Nanobody substitutions against a Trueperella DUF3263 protein

The target is a DUF3263 domain-containing protein from Trueperella, possibly just one domain of it.

Target sequence: MTELERTILRIERGWWHLGATRDQAIRGELGMSPSKYYMLLSRMLDSERVWRADPVLVDRLRRLREGRLAERRSGEE

Starting nanobody, numbered sequentially along the chain: QVKLQESGGGLVQPGGSLRLSCASSVPLSSLVTTGWYRQAPGKQRELVAGILGPSAEGYADSVKGRFTISRDDAKNTVFLQMNSLTTEDTAVYYCNAQERVRGSLKFYWGQGTQVTVSS

Co-folded model of the target and the binder:
Amino acid sequence: MTELERTILRIERGWWHLGATRDQAIRGELGMSPSKYYMLLSRMLDSERVWRADPVLVDRLRRLREGRLAERRSGEE
Amino acid sequence: QVKLQESGGGLVQPGGSLRLSCASSVPLSSLVTTGWYRQAPGKQRELVAGILGPSAEGYADSVKGRFTISRDDAKNTVFLQMNSLTTEDTAVYYCNAQERVRGSLKFYWGQGTQVTVSS
Repeated sequence: MTELERTILRIERGWWHLGATRDQAIRGELGMSPSKYYMLLSRMLDSERVWRADPVLVDRLRRLREGRLAERRSGEE
Repeated sequence: QVKLQESGGGLVQPGGSLRLSCASSVPLSSLVTTGWYRQAPGKQRELVAGILGPSAEGYADSVKGRFTISRDDAKNTVFLQMNSLTTEDTAVYYCNAQERVRGSLKFYWGQGTQVTVSS
């Protein structure tokens, strides 16, 4: 697993220790836009390599991603 | 639609073993992930063990070294061997399958089987 991928998982495990909001933690730890971060995270959640490293976290994040997609389709936010 | 049927739950003493089975109505090769979750009273349902694709096993830290997930593709069945059980393992155990449908994952659940670890 790459250093970038490890940092992304660390943010998801406890971003509240890194910043007042998740977006602030993302910018502070990685210097990237939240939009790019969430795109990378979504692709990571389908990776076997990332799954093997932390299956419980990956599975929880997959469930959250699918819940957000369902809300968008229904027109809810 | 994927149908899942669990069996093998029950009452067992601490230190004991149980083997759970989950029969799938579809070939396991058609699923992205198969696995086991558990839900203890007052807690959220959590992943215990899973298989991504044909052979990539993953375990929650609390069960590593004690639980082993496996699958038999010819029987469309996923197994969870649970050894060295403690009272903290008491929960309803759910079989789960994840199917890729148009880029999204669709989650399927069995009805659950109770595992109770008590002296």

All structures and binding effects here are computed by modelling the interface, and none has been measured.

Design 1. Leu52Phe/Ser55Asp, both in the binder's CDR2, is computed to be favorable and becomes the template. Leu52 lies against target Glu48 and Trp51, and the larger phenylalanine keeps these contacts while reaching Asp46, Ser47 and Arg62. Position 55 trades a faint contact with target Arg52 for a negative charge near Glu48. The ring is the likelier source of the gain, though the substitutions are not tested separately.

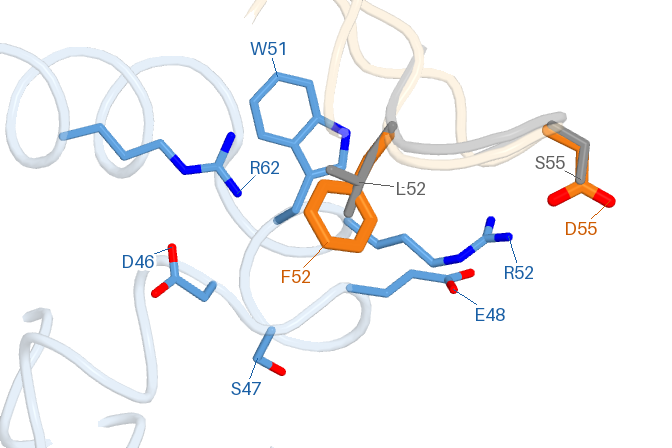
Leu52Phe/Ser55Asp near target Glu48, Trp51 and Arg52, with old side chains gray, new ones orange and target residues blue. Only one of the repeated predictions is pictured each time, with dashes for its possible hydrogen bonds; the text counts only contacts that most of the models share.

Design 2. Gly58Glu in CDR2 is predicted to be strongly deleterious. The template's glycine just grazes target Trp51 and Pro55, whereas the variant has no reliable binding pose. There may be too little room for glutamate here, or the backbone may need glycine's flexibility.

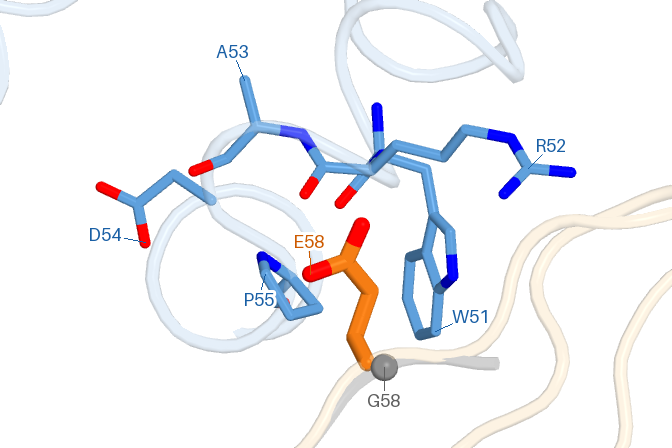
Gly58Glu overlaid on the template's pose, beside target Trp51 and Pro55.

Design 3. With Tyr59Asn/Gln98Arg, the modelled interaction gets much weaker, and the nanobody cannot be placed with confidence. Tyr59 in CDR2 only brushes target Pro55, while Gln98 in CDR3 hydrogen-bonds to target Arg62. Arginine at 98 would put a positive charge beside that arginine, a plausible problem, although losing the tyrosine could also matter.

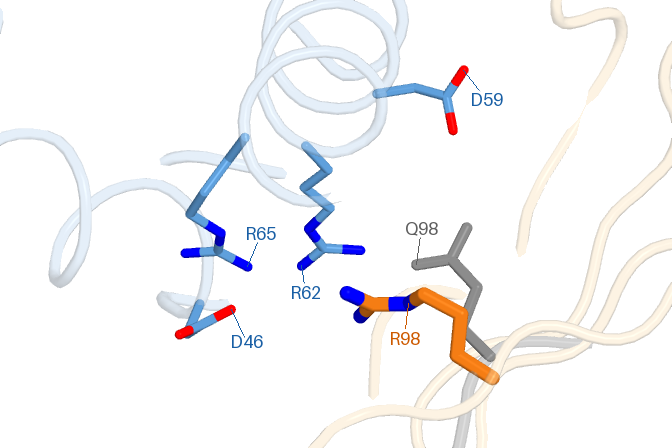
Gln98Arg on the template's pose, with target Asp59 and Arg62.

Design 4. Asp55Asn/Ser104Gly outperforms the template in silico and replaces it. Neutral Asn55 in CDR2 removes the like-charge pairing with target Glu48 and lightly touches Arg52. In CDR3, Ser104 skims target Glu66, Leu69 and Arg73, and glycine makes similarly faint contact with Arg65 and Leu69. Binder Arg100 also gains packing against target Asp46 and no longer sits near the positive Arg65. Relief of charge repulsion may outweigh the loss of binder Leu105's backbone hydrogen bond to Glu66 and binder Leu47's contact with Pro55.

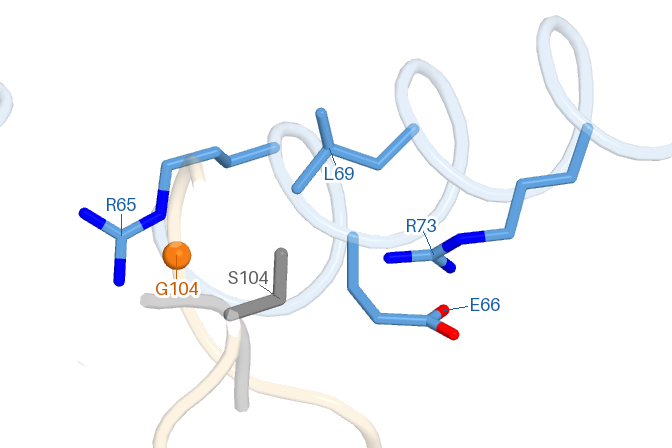
Ser104Gly with target Arg65, Glu66, Leu69 and Arg73.

Design 5. Thr33Ser/Gly58Ser is computed to be very unfavorable, leaving no well-defined complex. Thr33 in CDR1 hydrogen-bonds to target Arg62, and serine retains the hydroxyl needed for that. Suspicion therefore falls on again replacing the glycine next to target Trp51 and Pro55, but threonine's missing methyl group cannot be ruled out.

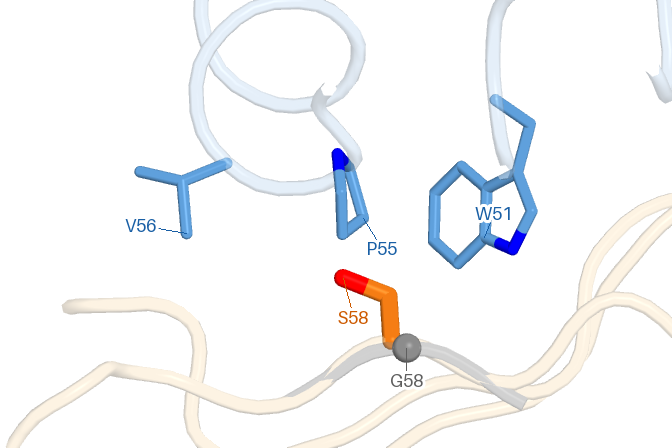
Gly58Ser superimposed on the template's pose, near target Trp51, Pro55 and Val56.

Design 6. Arg100Ser/Leu105Phe/Phe107Pro, all in CDR3, underperforms badly in silico and yields no dependable pose. In the template, Arg100 forms a salt bridge with target Asp46, Leu105 rests on Arg62, and Phe107 covers Arg62, Arg63 and Glu66. The variant removes the charge, enlarges the leucine and swaps a broad ring for a backbone-constraining proline. Any of these could be responsible.

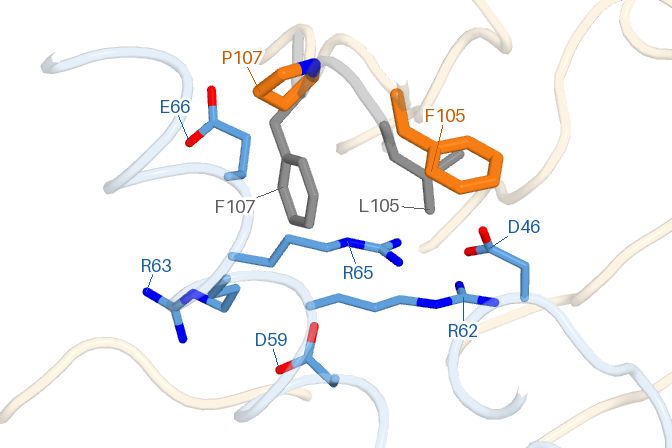
Leu105Phe/Phe107Pro laid over the template's pose, with target Arg62, Arg63 and Glu66.

Design 7. For Gly58Met/Gln98Tyr/Arg100Asn, the predicted effect is severely deleterious, with no credible docking. Methionine adds bulk beside target Trp51 and Pro55, tyrosine replaces the amide that bonds to target Arg62, and asparagine cannot make the salt bridge to Asp46. Their individual costs cannot be separated.

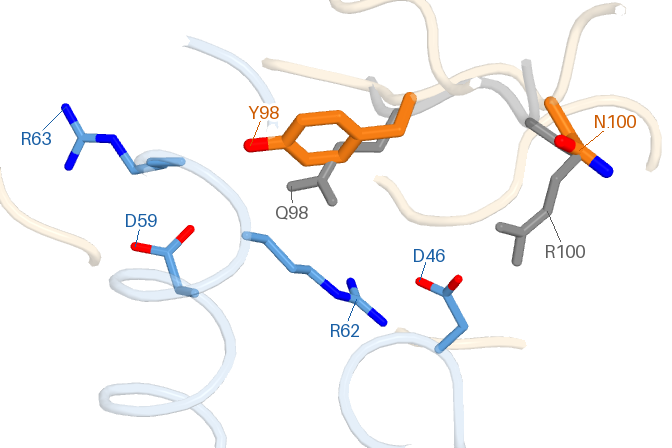
Gln98Tyr/Arg100Asn on the template's pose, near target Asp46, Asp59 and Arg62.

Design 8. Gly50Glu/Phe52His in CDR2 makes the modelled interaction far weaker, and the pose becomes uncertain. Gly50 has only marginal contact with target Trp51, and a glutamate there would bring negative charge close to target Asp59. Histidine is smaller and more polar than Phe52, so it may also cover the patch around Trp51 less well.

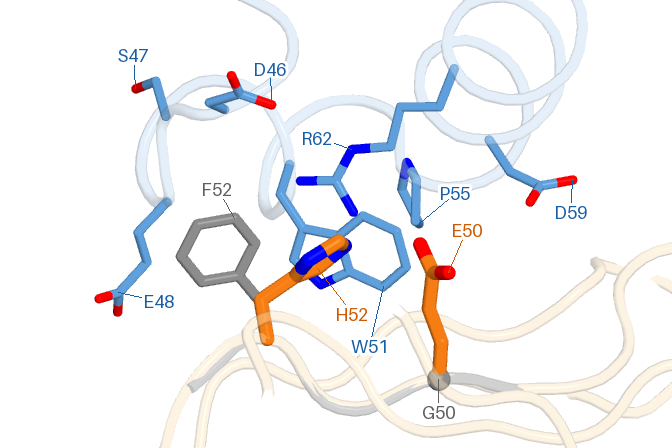
Gly50Glu/Phe52His overlaid on the template's pose, with target Glu48, Trp51 and Asp59.

Design 9. Phe107Gln in CDR3 is computed to be highly unfavorable. The nanobody still docks, but where phenylalanine spans target Arg62, Arg63 and Glu66, glutamine packs only against Arg63. Further off, binder Phe52 loses contact with Arg62 and binder Ala56 loses its backbone hydrogen bond to Trp51, while binder Leu47 regains Pro55. This single substitution suggests that the ring, lying across the long side chains of these charged target residues, helps seat the whole binder.

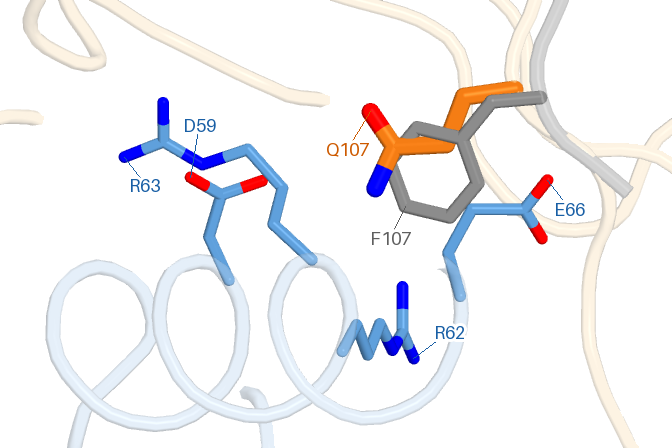
Phe107Gln against target Arg62, Arg63 and Glu66.

Design 10. Thr33Glu/Phe52Ile falls far below the template in silico, with no trustworthy pose. Glutamate could in principle pair with target Arg62, as Thr33 does through a hydrogen bond, but it may be too long or too costly to bury. Isoleucine, meanwhile, lacks the flat surface that Phe52 spreads across target Asp46, Ser47, Glu48 and Trp51.

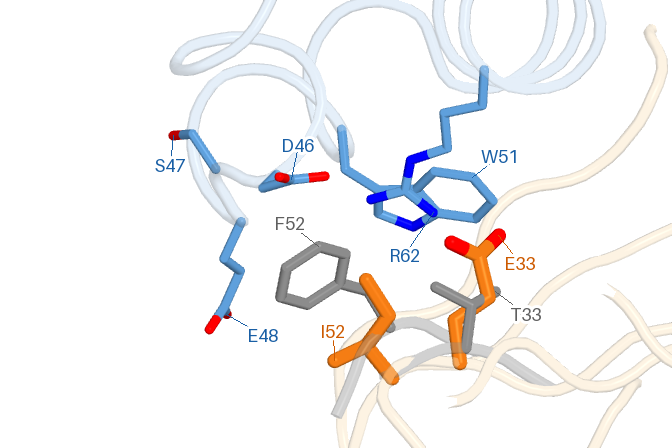
Thr33Glu/Phe52Ile on the template's pose, near target Glu48, Trp51 and Arg62.

Design 11. Thr33Ile/Gly50Leu/Leu105Gln is predicted to be beneficial and is carried forward as the template. Ile33 gives up threonine's hydrogen bond to target Arg62 and packs against both Arg62 and Trp51. Leu50 turns glycine's marginal contact into packing with Trp51 and Asp59. Gln105 still rests on Arg62, as leucine did, and adds hydrogen bonds to that residue's backbone and to Arg65.

Elsewhere, binder Asn55 and Gln98 gain hydrogen bonds to target Arg52 and Asp59, respectively. The binder loses Tyr37's packing on Asp59, Phe52's on Arg62, and Arg45's backbone hydrogen bond to Arg63. Better hydrophobic cover for Trp51 and the new polar contacts could both contribute, so no single substitution gets the credit.

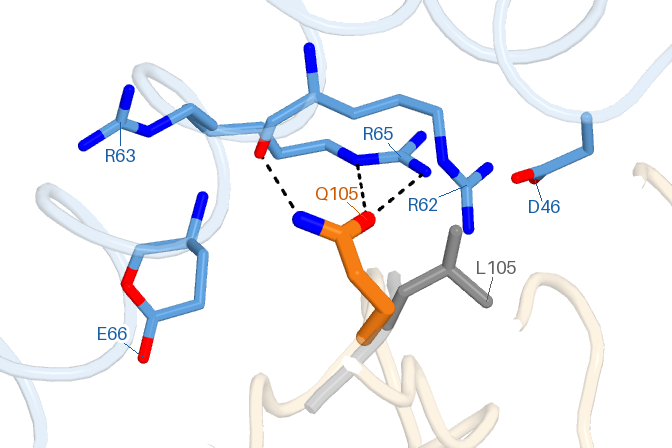
Leu105Gln with target Arg62, Arg65 and Glu66.

Design 12. Ala56Leu/Arg100Asp weakens the modelled interaction sharply, and no convincing complex emerges. Ala56 in CDR2 fits against target Glu48 and Arg52, where leucine may be too bulky. Aspartate at 100 would turn the salt bridge with target Asp46 into a repulsion.

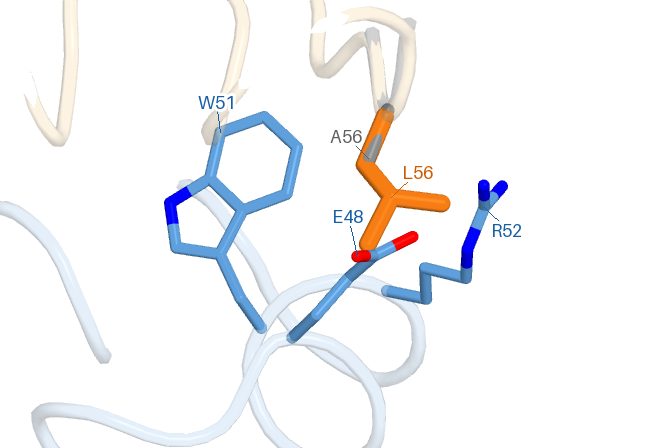
Ala56Leu superimposed on the template's pose, beside target Glu48, Trp51 and Arg52.

Design 13. Phe52Ser/Ala56Gly is predicted to be markedly deleterious, again without a settled pose. Both substitutions shrink CDR2 side chains, removing the ring from the target's Asp46 to Trp51 patch and the methyl group from between Glu48 and Arg52. Lost packing is the simplest interpretation.

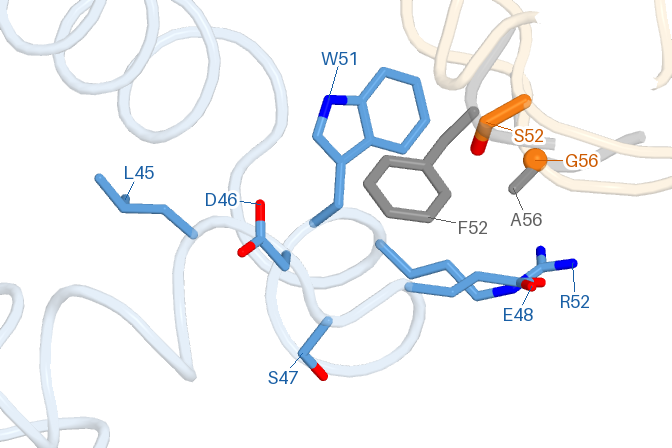
Phe52Ser/Ala56Gly on the template's pose, with target Asp46, Glu48, Trp51 and Arg52.

Design 14. Ile51Phe/Phe107Lys underperforms by a wide margin in silico, and its placement is unreliable. Binder Ile51 in CDR2 makes no consistent target contact, so any effect there is probably on the nanobody's own structure. Lysine at 107 removes the ring, already costly in design 9, and brings positive charge toward target Arg62 and Arg63.

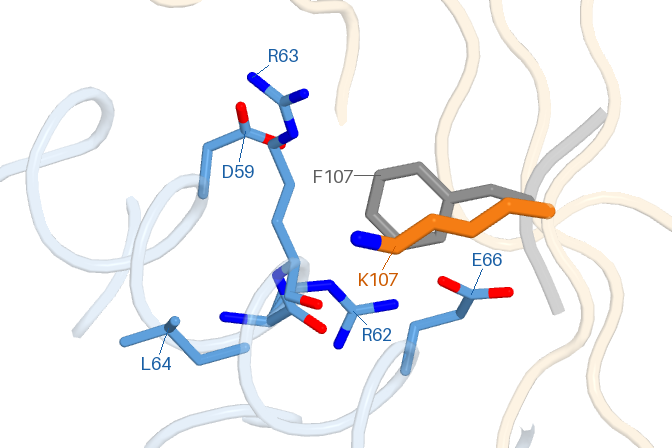
Phe107Lys laid over the template's pose, near target Arg62, Arg63 and Glu66.

Design 15. Phe52Arg is computed to be strongly unfavorable, and the model no longer finds a clear binding mode. Arginine might seem a good match for target Asp46 and Glu48, but Phe52 packs against those residues along with Ser47 and Trp51. This isolated substitution suggests that the site needs a nonpolar surface more than a complementary charge.

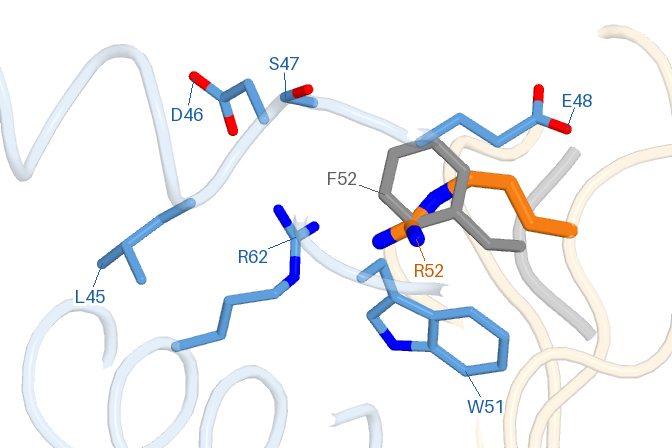
Phe52Arg on the template's pose, among target Asp46, Ser47, Glu48 and Trp51.

Design 16. With Leu50Gln/Gly103Asn, the modelled interaction gets much weaker and the docking is ambiguous. Glutamine puts a polar group where Leu50 packs against target Trp51 and Asp59. Gly103 in CDR3 only skims target Arg65 and Leu69, but replacing it could alter the loop's shape.

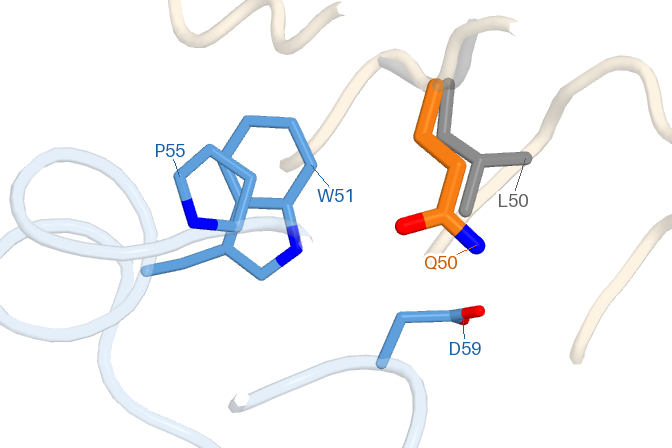
Leu50Gln overlaid on the template's pose, with target Trp51, Pro55 and Asp59.

Design 17. Arg100Pro/Gly104Ala in CDR3 is predicted to be very deleterious, with no reliable pose. Proline removes the salt bridge to target Asp46, and alanine replaces a glycine that lightly touches target Arg65. Both also restrict the backbone, so lost charge pairing and loop strain are each possible causes.

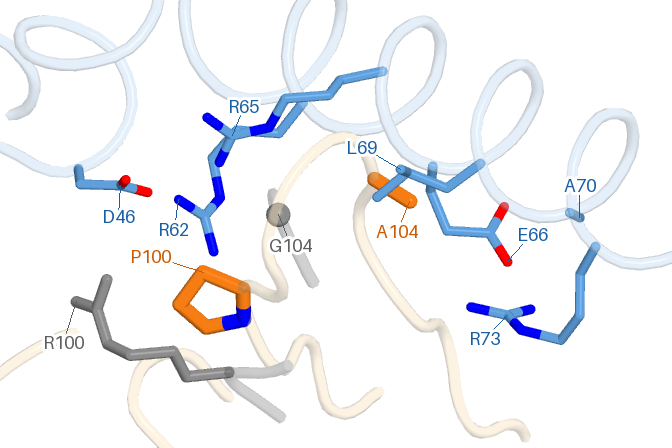
Arg100Pro/Gly104Ala on the template's pose, near target Asp46, Arg65 and Leu69.

Design 18. Val32Thr in CDR1 outperforms the template in silico and is kept. Valine and the similarly shaped threonine both make only slight contact with target Arg62. Binder Leu47 gains packing against target Val56, while binder Gln98 loses its hydrogen bond to Asp59. These contacts do not clearly explain the gain.

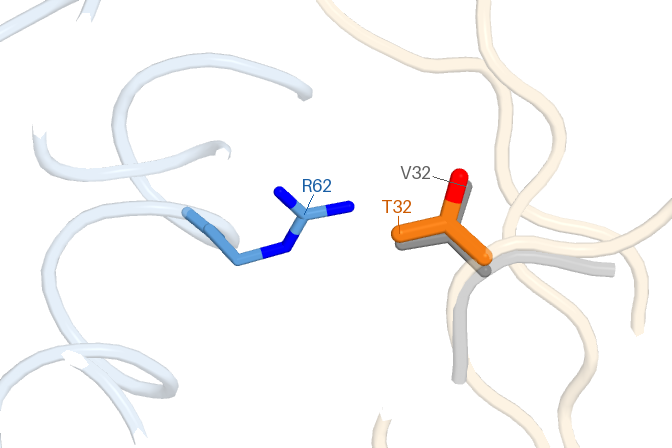
Val32Thr beside target Arg62.

Design 18 is the best overall, with a confidently modelled interface and far better predicted binding than the starting nanobody. It carries Val32Thr/Thr33Ile/Gly50Leu/Leu52Phe/Ser55Asn/Ser104Gly/Leu105Gln.

Final sequence: QVKLQESGGGLVQPGGSLRLSCASSVPLSSLTITGWYRQAPGKQRELVALIFGPNAEGYADSVKGRFTISRDDAKNTVFLQMNSLTTEDTAVYYCNAQERVRGGQKFYWGQGTQVTVSS

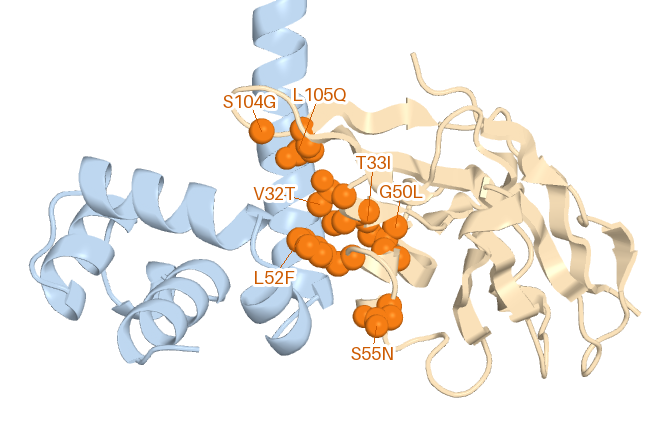
The final complex, with the target pale blue, the binder pale orange and side chains that differ from the start shown as orange spheres.

On this largely helical, highly charged target surface, the predictions favor hydrophobic cover around Trp51, supplied by binder Ile33, Leu50 and Phe52, and an aromatic Phe107 across target Arg63 and Glu66. The evidence is most direct for the two phenylalanines. In the framework, binder Leu47 packs against target Val56 and Asp59, and Tyr37 hydrogen-bonds to Asp59.

Around that core, the predictions favor neutral amides facing the target's arginines: binder Asn55 at Arg52, Gln98 at Arg62, and Gln105 at Arg62 and Arg65. They also favor binder Arg100 opposite target Asp46, although it is only ever replaced alongside other residues. Small residues appear to suit binder positions 56, 58 and 104, with the clearest case for Gly58, and threonine is preferred to valine at 32. The changes to avoid, on these predictions, are polar or charged replacements for Phe52 and Phe107, added bulk at Gly58, and charges placed beside like charges on the target.